User: A helical tryptophan stands out at this site on the target, a class I SAM-dependent methyltransferase from an unclassified Streptomyces.

Target sequence, possibly a single domain: MFTTQDEWDRGYAEGHRYRPLTDTERTLLATHLPPAAKAPALDVGCGTGELAAHLASSGYTVDAIDWSETALAEARTRHGEAARWLRLDVEEDDGTSLNADGYDLITLRFVAPFLTFRDRTLDTLGHRLRPGGALVLITPLAADTPAERRGIALSEDELVRLPSRWAAAERHDADGLVLLILRGPAAPCR

Starting 64-residue minibinder: SEEEEERRQKAFVMMGPMYFRMMRLKRHGDIEAARKELEALLALMKPLPDMEELMEQVERDFES

The two are predicted to dock like this:
Amino acid sequence: MFTTQDEWDRGYAEGHRYRPLTDTERTLLATHLPPAAKAPALDVGCGTGELAAHLASSGYTVDAIDWSETALAEARTRHGEAARWLRLDVEEDDGTSLNADGYDLITLRFVAPFLTFRDRTLDTLGHRLRPGGALVLITPLAADTPAERRGIALSEDELVRLPSRWAAAERHDADGLVLLILRGPAAPCR
Amino acid sequence: SEEEEERRQKAFVMMGPMYFRMMRLKRHGDIEAARKELEALLALMKPLPDMEELMEQVERDFES
Repeated sequence: MFTTQDEWDRGYAEGHRYRPLTDTERTLLATHLPPAAKAPALDVGCGTGELAAHLASSGYTVDAIDWSETALAEARTRHGEAARWLRLDVEEDDGTSLNADGYDLITLRFVAPFLTFRDRTLDTLGHRLRPGGALVLITPLAADTPAERRGIALSEDELVRLPSRWAAAERHDADGLVLLILRGPAAPCR
Repeated sequence: SEEEEERRQKAFVMMGPMYFRMMRLKRHGDIEAARKELEALLALMKPLPDMEELMEQVERDFES
């Protein structure tokens, strides 16, 4: 039987053909991320795998997670075993299927605006970073985003506040996109 | 039109996560936040082609 959730899942997966990794994004990543050297990376909310595949081609060993089984099936079709594709709800699941040794890089591309429990989720992800690792957000800036798509963006106030829970932050803006690099997550919640 | 269908398909990348966030908020008992998300989602859906049946289903899911 067809359900509302199946329709949303299918629409989500099909819509990703309009979200290719752009030259601006490739430039930001190449400029500000260190050489991969087979470092373990986690791509959160990977969709149909565009960033995950790029990270793999750059030399990272990639785990890629999304809630959408349809998007992951498409990712496997498009990119094969470029990443380890896992169905996982980053905000509700315990993550036992993830790399127990942690990650040098965790990416959230166009995901942070949609997190329900953003601070908690980013903190939990931060604690999966290996020493010296980074959590990297890619997001449109709300002021530079058309009104009908502003829900995919973060406001300036949100972007300024995010670093307060981290030891270090680097911010790089280009063409209405923000790349935010966070290092040194806060201590685990009590 | 082809432009309208493209606009519709692009919107699902945003509206899908919004729907699931609405349902998550409802499941966690934050009904006021969930209703705010419902209203935002329906507003994004309304100008898109062929959304009426899906909008009705979203409303039913919220009320259930």

How do they meet?

Expert: The binder's first helix runs from that tryptophan, target W8, past F114 to the acidic loop residues D89, E91 and E92. All structures and binding effects here are computed, not measured in a laboratory.

User: What happens when the binder takes Q to L at position 9 and D to E at 61?

Expert: Predicted binding is stronger, so this variant becomes the incumbent. In helix 1, L9 trades a hydrogen bond to target Y18 for packing against Y18 and E14. In helix 3, the longer E61 rests on target T4, which aspartate only grazes. Either substitution could be responsible.

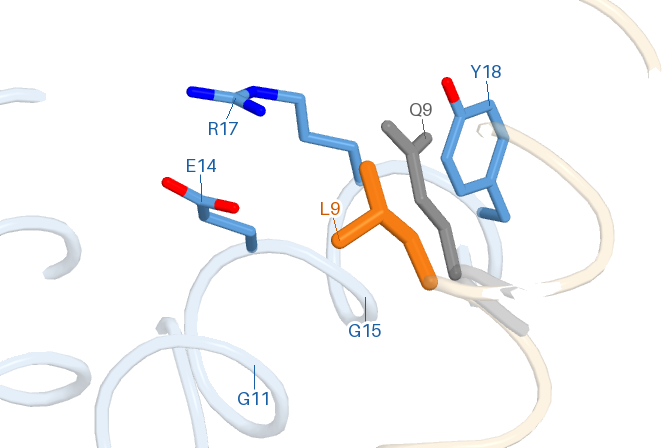
Q to L at 9 near target E14 and Y18, with old side chains gray, new ones orange and target residues blue. In every panel, a dashed line is a polar contact in that particular model; the text goes by what most predictions agree on, which may be fewer bonds.

User: And F to Q at 12 with L to F at 25?

Expert: The pair weakens predicted binding. F12 lies against target W8 and G11, whereas glutamine keeps only G11. Position 25 meets target T116 either way, so losing the aromatic contact with W8 is the likelier cost.

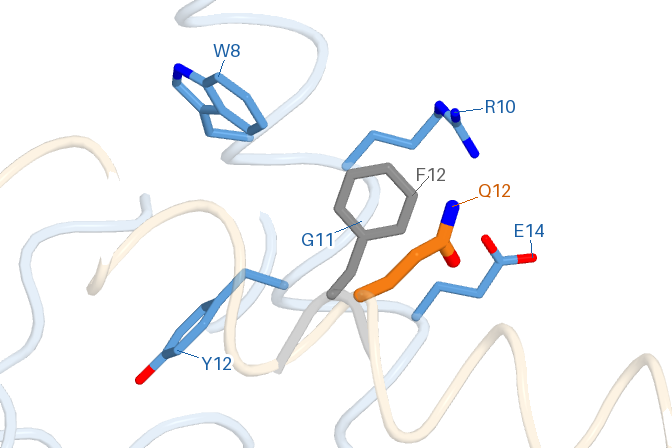
F to Q at 12 beside target W8 and G11.

User: What about P to A at 17 with R to Y at 24?

Expert: Predicted binding is much weaker, and no reliable pose emerges. In the incumbent, P17 sits against target Y12 and F114, while R24 forms salt bridges with target D89, E91 and E92. Tyrosine cannot supply that positive charge, though losing the proline may also matter.

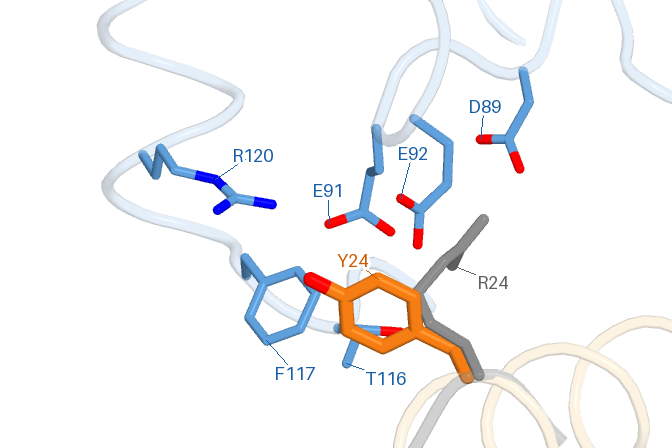
R to Y at 24, overlaid on the earlier pose, near target D89, E91 and E92.

User: L to Y at 9 and K to L at 10?

Expert: Predicted binding comes out weaker. Y9 keeps target Y18, drops E14 and reaches R149 and I152, while position 10 moves from Y18 to R149. Binder F12 slips off target W8, which may outweigh the new contacts.

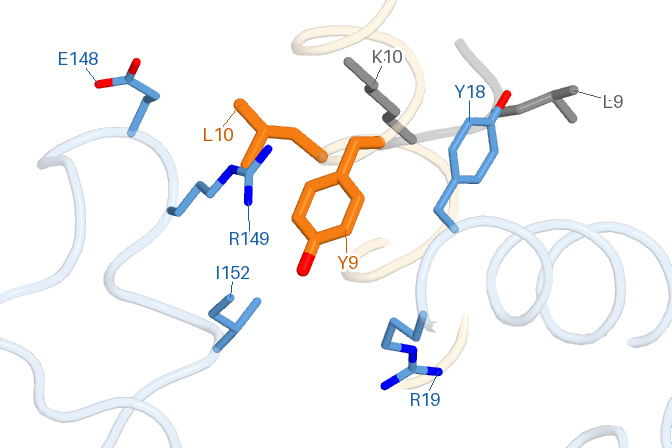
L to Y at 9 and K to L at 10, with the old binder overlaid on the new pose, near target Y18, R149 and I152.

User: How does H to N at 28 fare with L to E at 54?

Expert: Much weaker binding is predicted, without a dependable pose. H28 hydrogen-bonds to target E92 and touches F117, which the shorter asparagine may not manage. L54, in helix 3, lies against target E7 and W8, where glutamate would bring like charges together.

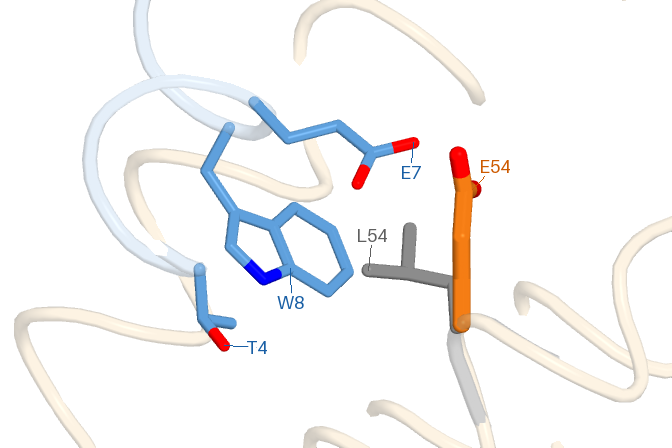
L to E at 54, overlaid on the earlier pose, near target E7 and W8.

User: E to A at 6 and L to P at 54?

Expert: This variant's predicted binding is far weaker. Position 6 still touches target Y18, but P54 meets target F2 in place of E7 and W8. Proline may also distort helix 3.

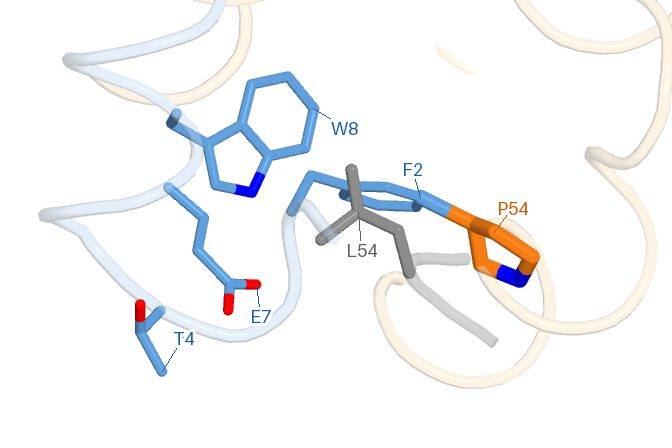
L to P at 54 among target F2, E7 and W8.

User: M to G at 14 with L to Y at 25?

Expert: Predicted binding strengthens, making this the incumbent. M14 presses on target F114, R149, G151 and I152, whereas glycine only brushes that area. The room may let the helix settle, since binder V13 gains target I152 and binder P17 gains P113 and G151. Y25 adds target F117 to its T116 contact, so the credit cannot be divided.

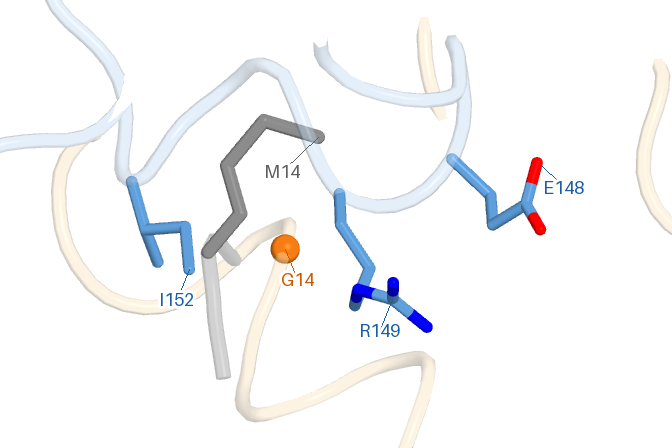
M to G at 14, with the old binder overlaid on the new pose, near target E148, R149 and I152.

User: Y to I at 19 and H to Y at 28?

Expert: Together they give weaker predicted binding. Y19 lies on target Q5 and W8 and hydrogen-bonds to the Q5 backbone, but isoleucine finds no lasting contact. Y28 stays against target E92 and F117 without histidine's hydrogen bond. Both losses could contribute.

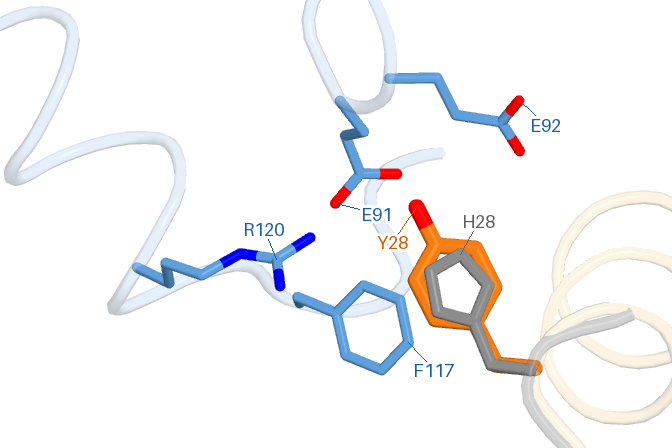
H to Y at 28 near target E92 and F117.

User: R to Y at 24, this time with R to F at 27?

Expert: Predicted binding is far weaker, with no trustworthy pose. R27 scarcely reaches target Q5 in the incumbent, so suspicion falls on removing R24's salt bridges to the target's acidic loop.

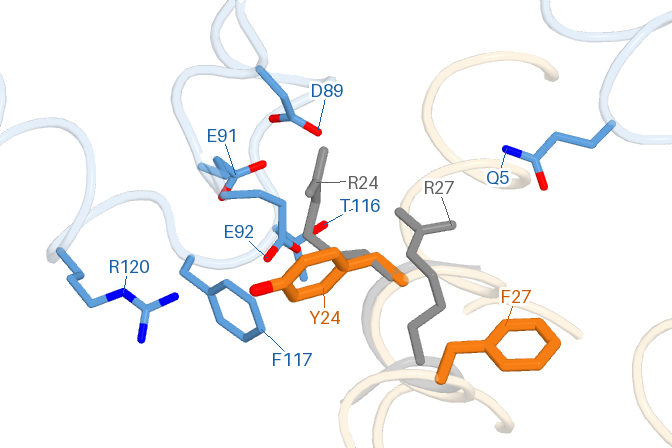
R to Y at 24 and R to F at 27, overlaid on the earlier pose, near target Q5, D89, E91 and E92.

User: F to N at 20 and H to E at 28?

Expert: Binding is predicted to be much weaker, and the pose is unresolved. F20 nestles among target W8, Y12, W67 and F114, aromatic surroundings that a small polar asparagine would fill poorly. Glutamate at 28 could also repel target E92.

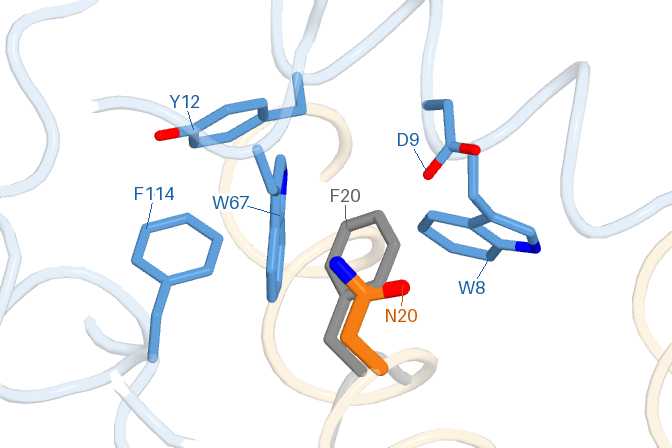
F to N at 20, overlaid on the earlier pose, among target W8, Y12, W67 and F114.

User: M to A at 15 with E to D at 61?

Expert: Predicted binding is about the same, and the incumbent stays. Alanine still touches target W8 and aspartate still touches target T4, suggesting that neither position needs the longer side chain.

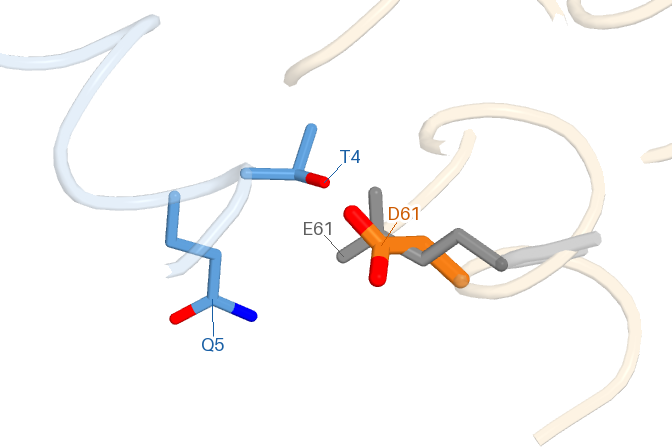
E to D at 61 near target T4 and Q5.

User: R to F at 24 and Y to V at 25?

Expert: The prediction is much weaker binding, with no credible pose. Phenylalanine offers the target's acids no charge, and valine probably cannot span target T116 and F117 as Y25 does. Every variant replacing R24 fares this way, although each carries a second substitution.

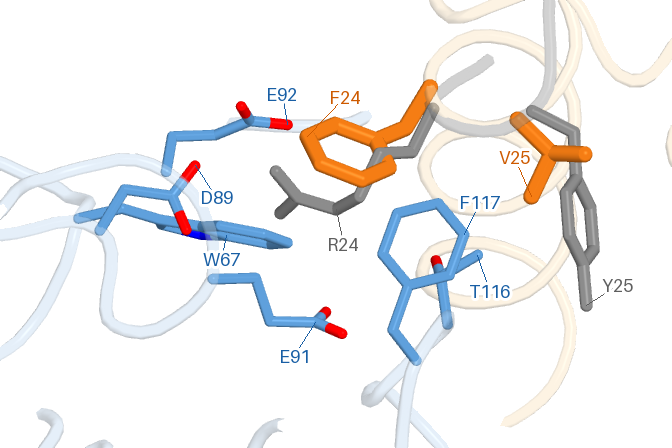
R to F at 24 and Y to V at 25, overlaid on the earlier pose, near target D89, E91, E92, T116 and F117.

User: R to H at 8 and L to Y at 48?

Expert: Little changes in predicted binding, so neither is kept. Histidine gives up binder R8's salt bridge to target E7, while Y48, in a binder loop, just skims target E148. Both positions appear peripheral.

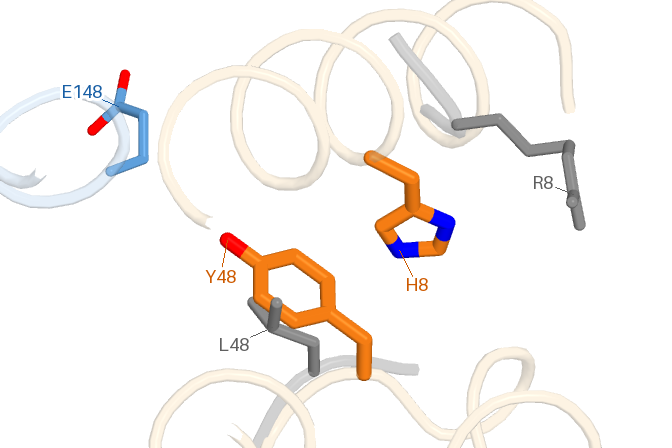
R to H at 8 and L to Y at 48, with the old binder overlaid on the new pose, near target E148.

User: K to N at 10 and G to M at 16?

Expert: Stronger binding is predicted, and this variant takes over as incumbent. G16 hardly touches the target, while methionine reaches its W8, G11, Y12 and F114, plausibly filling a hydrophobic gap. K10 only grazes target E148, whereas N10 rests on it and hydrogen-bonds to R149. Binder R7 also gains a salt bridge to E148. Both substitutions may help.

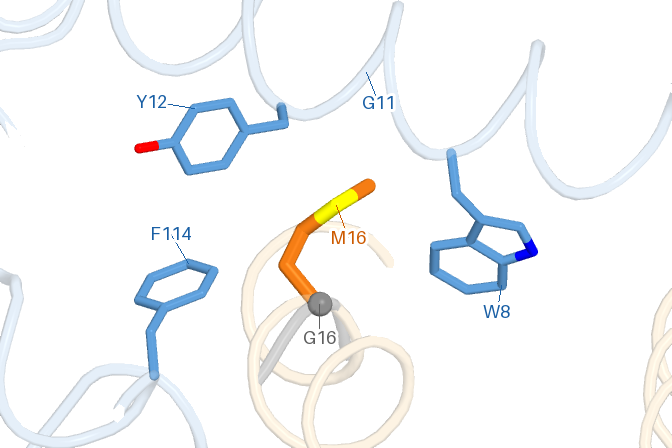
G to M at 16 among target W8, G11, Y12 and F114.

User: F to Y at 20 and Y to F at 25?

Expert: Predicted binding holds about level, leaving the incumbent in place. Y20 keeps the same aromatic neighbors and adds hydrogen bonds to target D9 and the W8 backbone, with no evident benefit. F25 still covers target T116 and F117, so the rings seem to matter more than the hydroxyls.

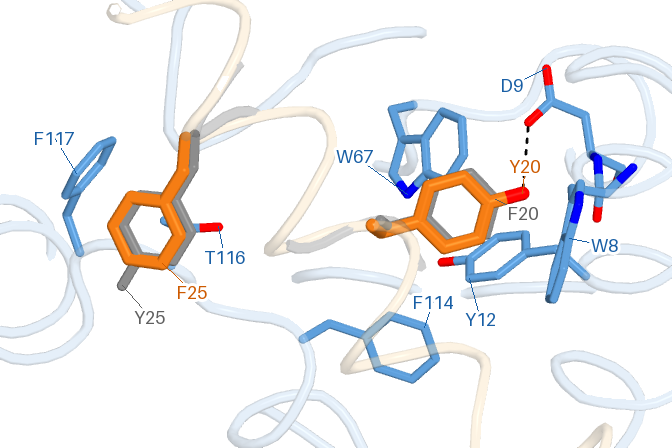
F to Y at 20 and Y to F at 25 near target W8, D9, T116 and F117.

User: L to H at 9 and R to K at 27?

Expert: Predicted binding is essentially unchanged, and neither is carried forward. In this incumbent, L9 and R27 have no persistent target contact, and H9 and K27 merely brush target R149 and E92, respectively.

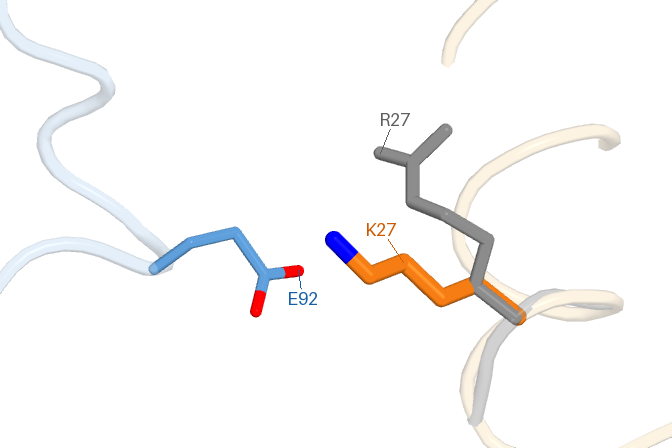
R to K at 27 near target E92.

User: Which design is best overall?

Expert: The incumbent carrying L9, N10, G14, M16, Y25 and E61. Its predicted binding is much stronger than the starting design's, and its interface is modelled with confidence.

Final sequence: SEEEEERRLNAFVGMMPMYFRMMRYKRHGDIEAARKELEALLALMKPLPDMEELMEQVEREFES

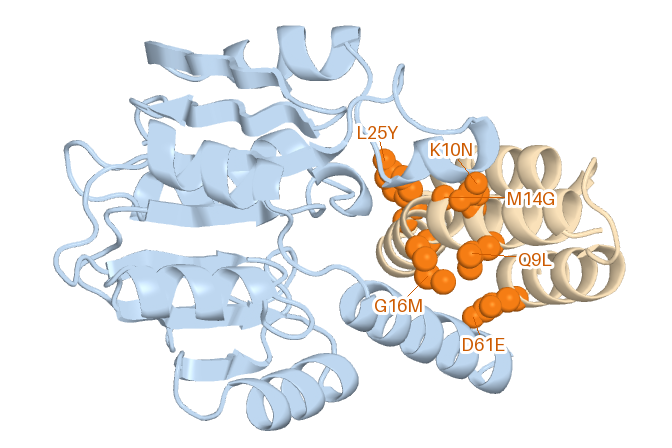
The whole final complex, with the target pale blue, the binder pale orange and side chains that differ from the start as orange spheres.

User: What does this target want from a binder?

Expert: The predictions favor one helix spanning three patches, though paired substitutions make each position's role an inference. Around target W8, Y12, W67 and F114, they favor aromatic rings at binder positions 12, 19 and 20, with methionine at 16 and proline at 17. At target D89, E91 and E92, they favor arginine at 24 and a hydrogen-bonding histidine at 28, with an aromatic at 25 over target T116 and F117. Near target E148, R149 and I152, they favor asparagine at 10 and glycine at 14.

They disfavor uncharged aromatics at 24, polar replacements for the rings at 12 and 20, acids at 28 or 54, and proline at 54.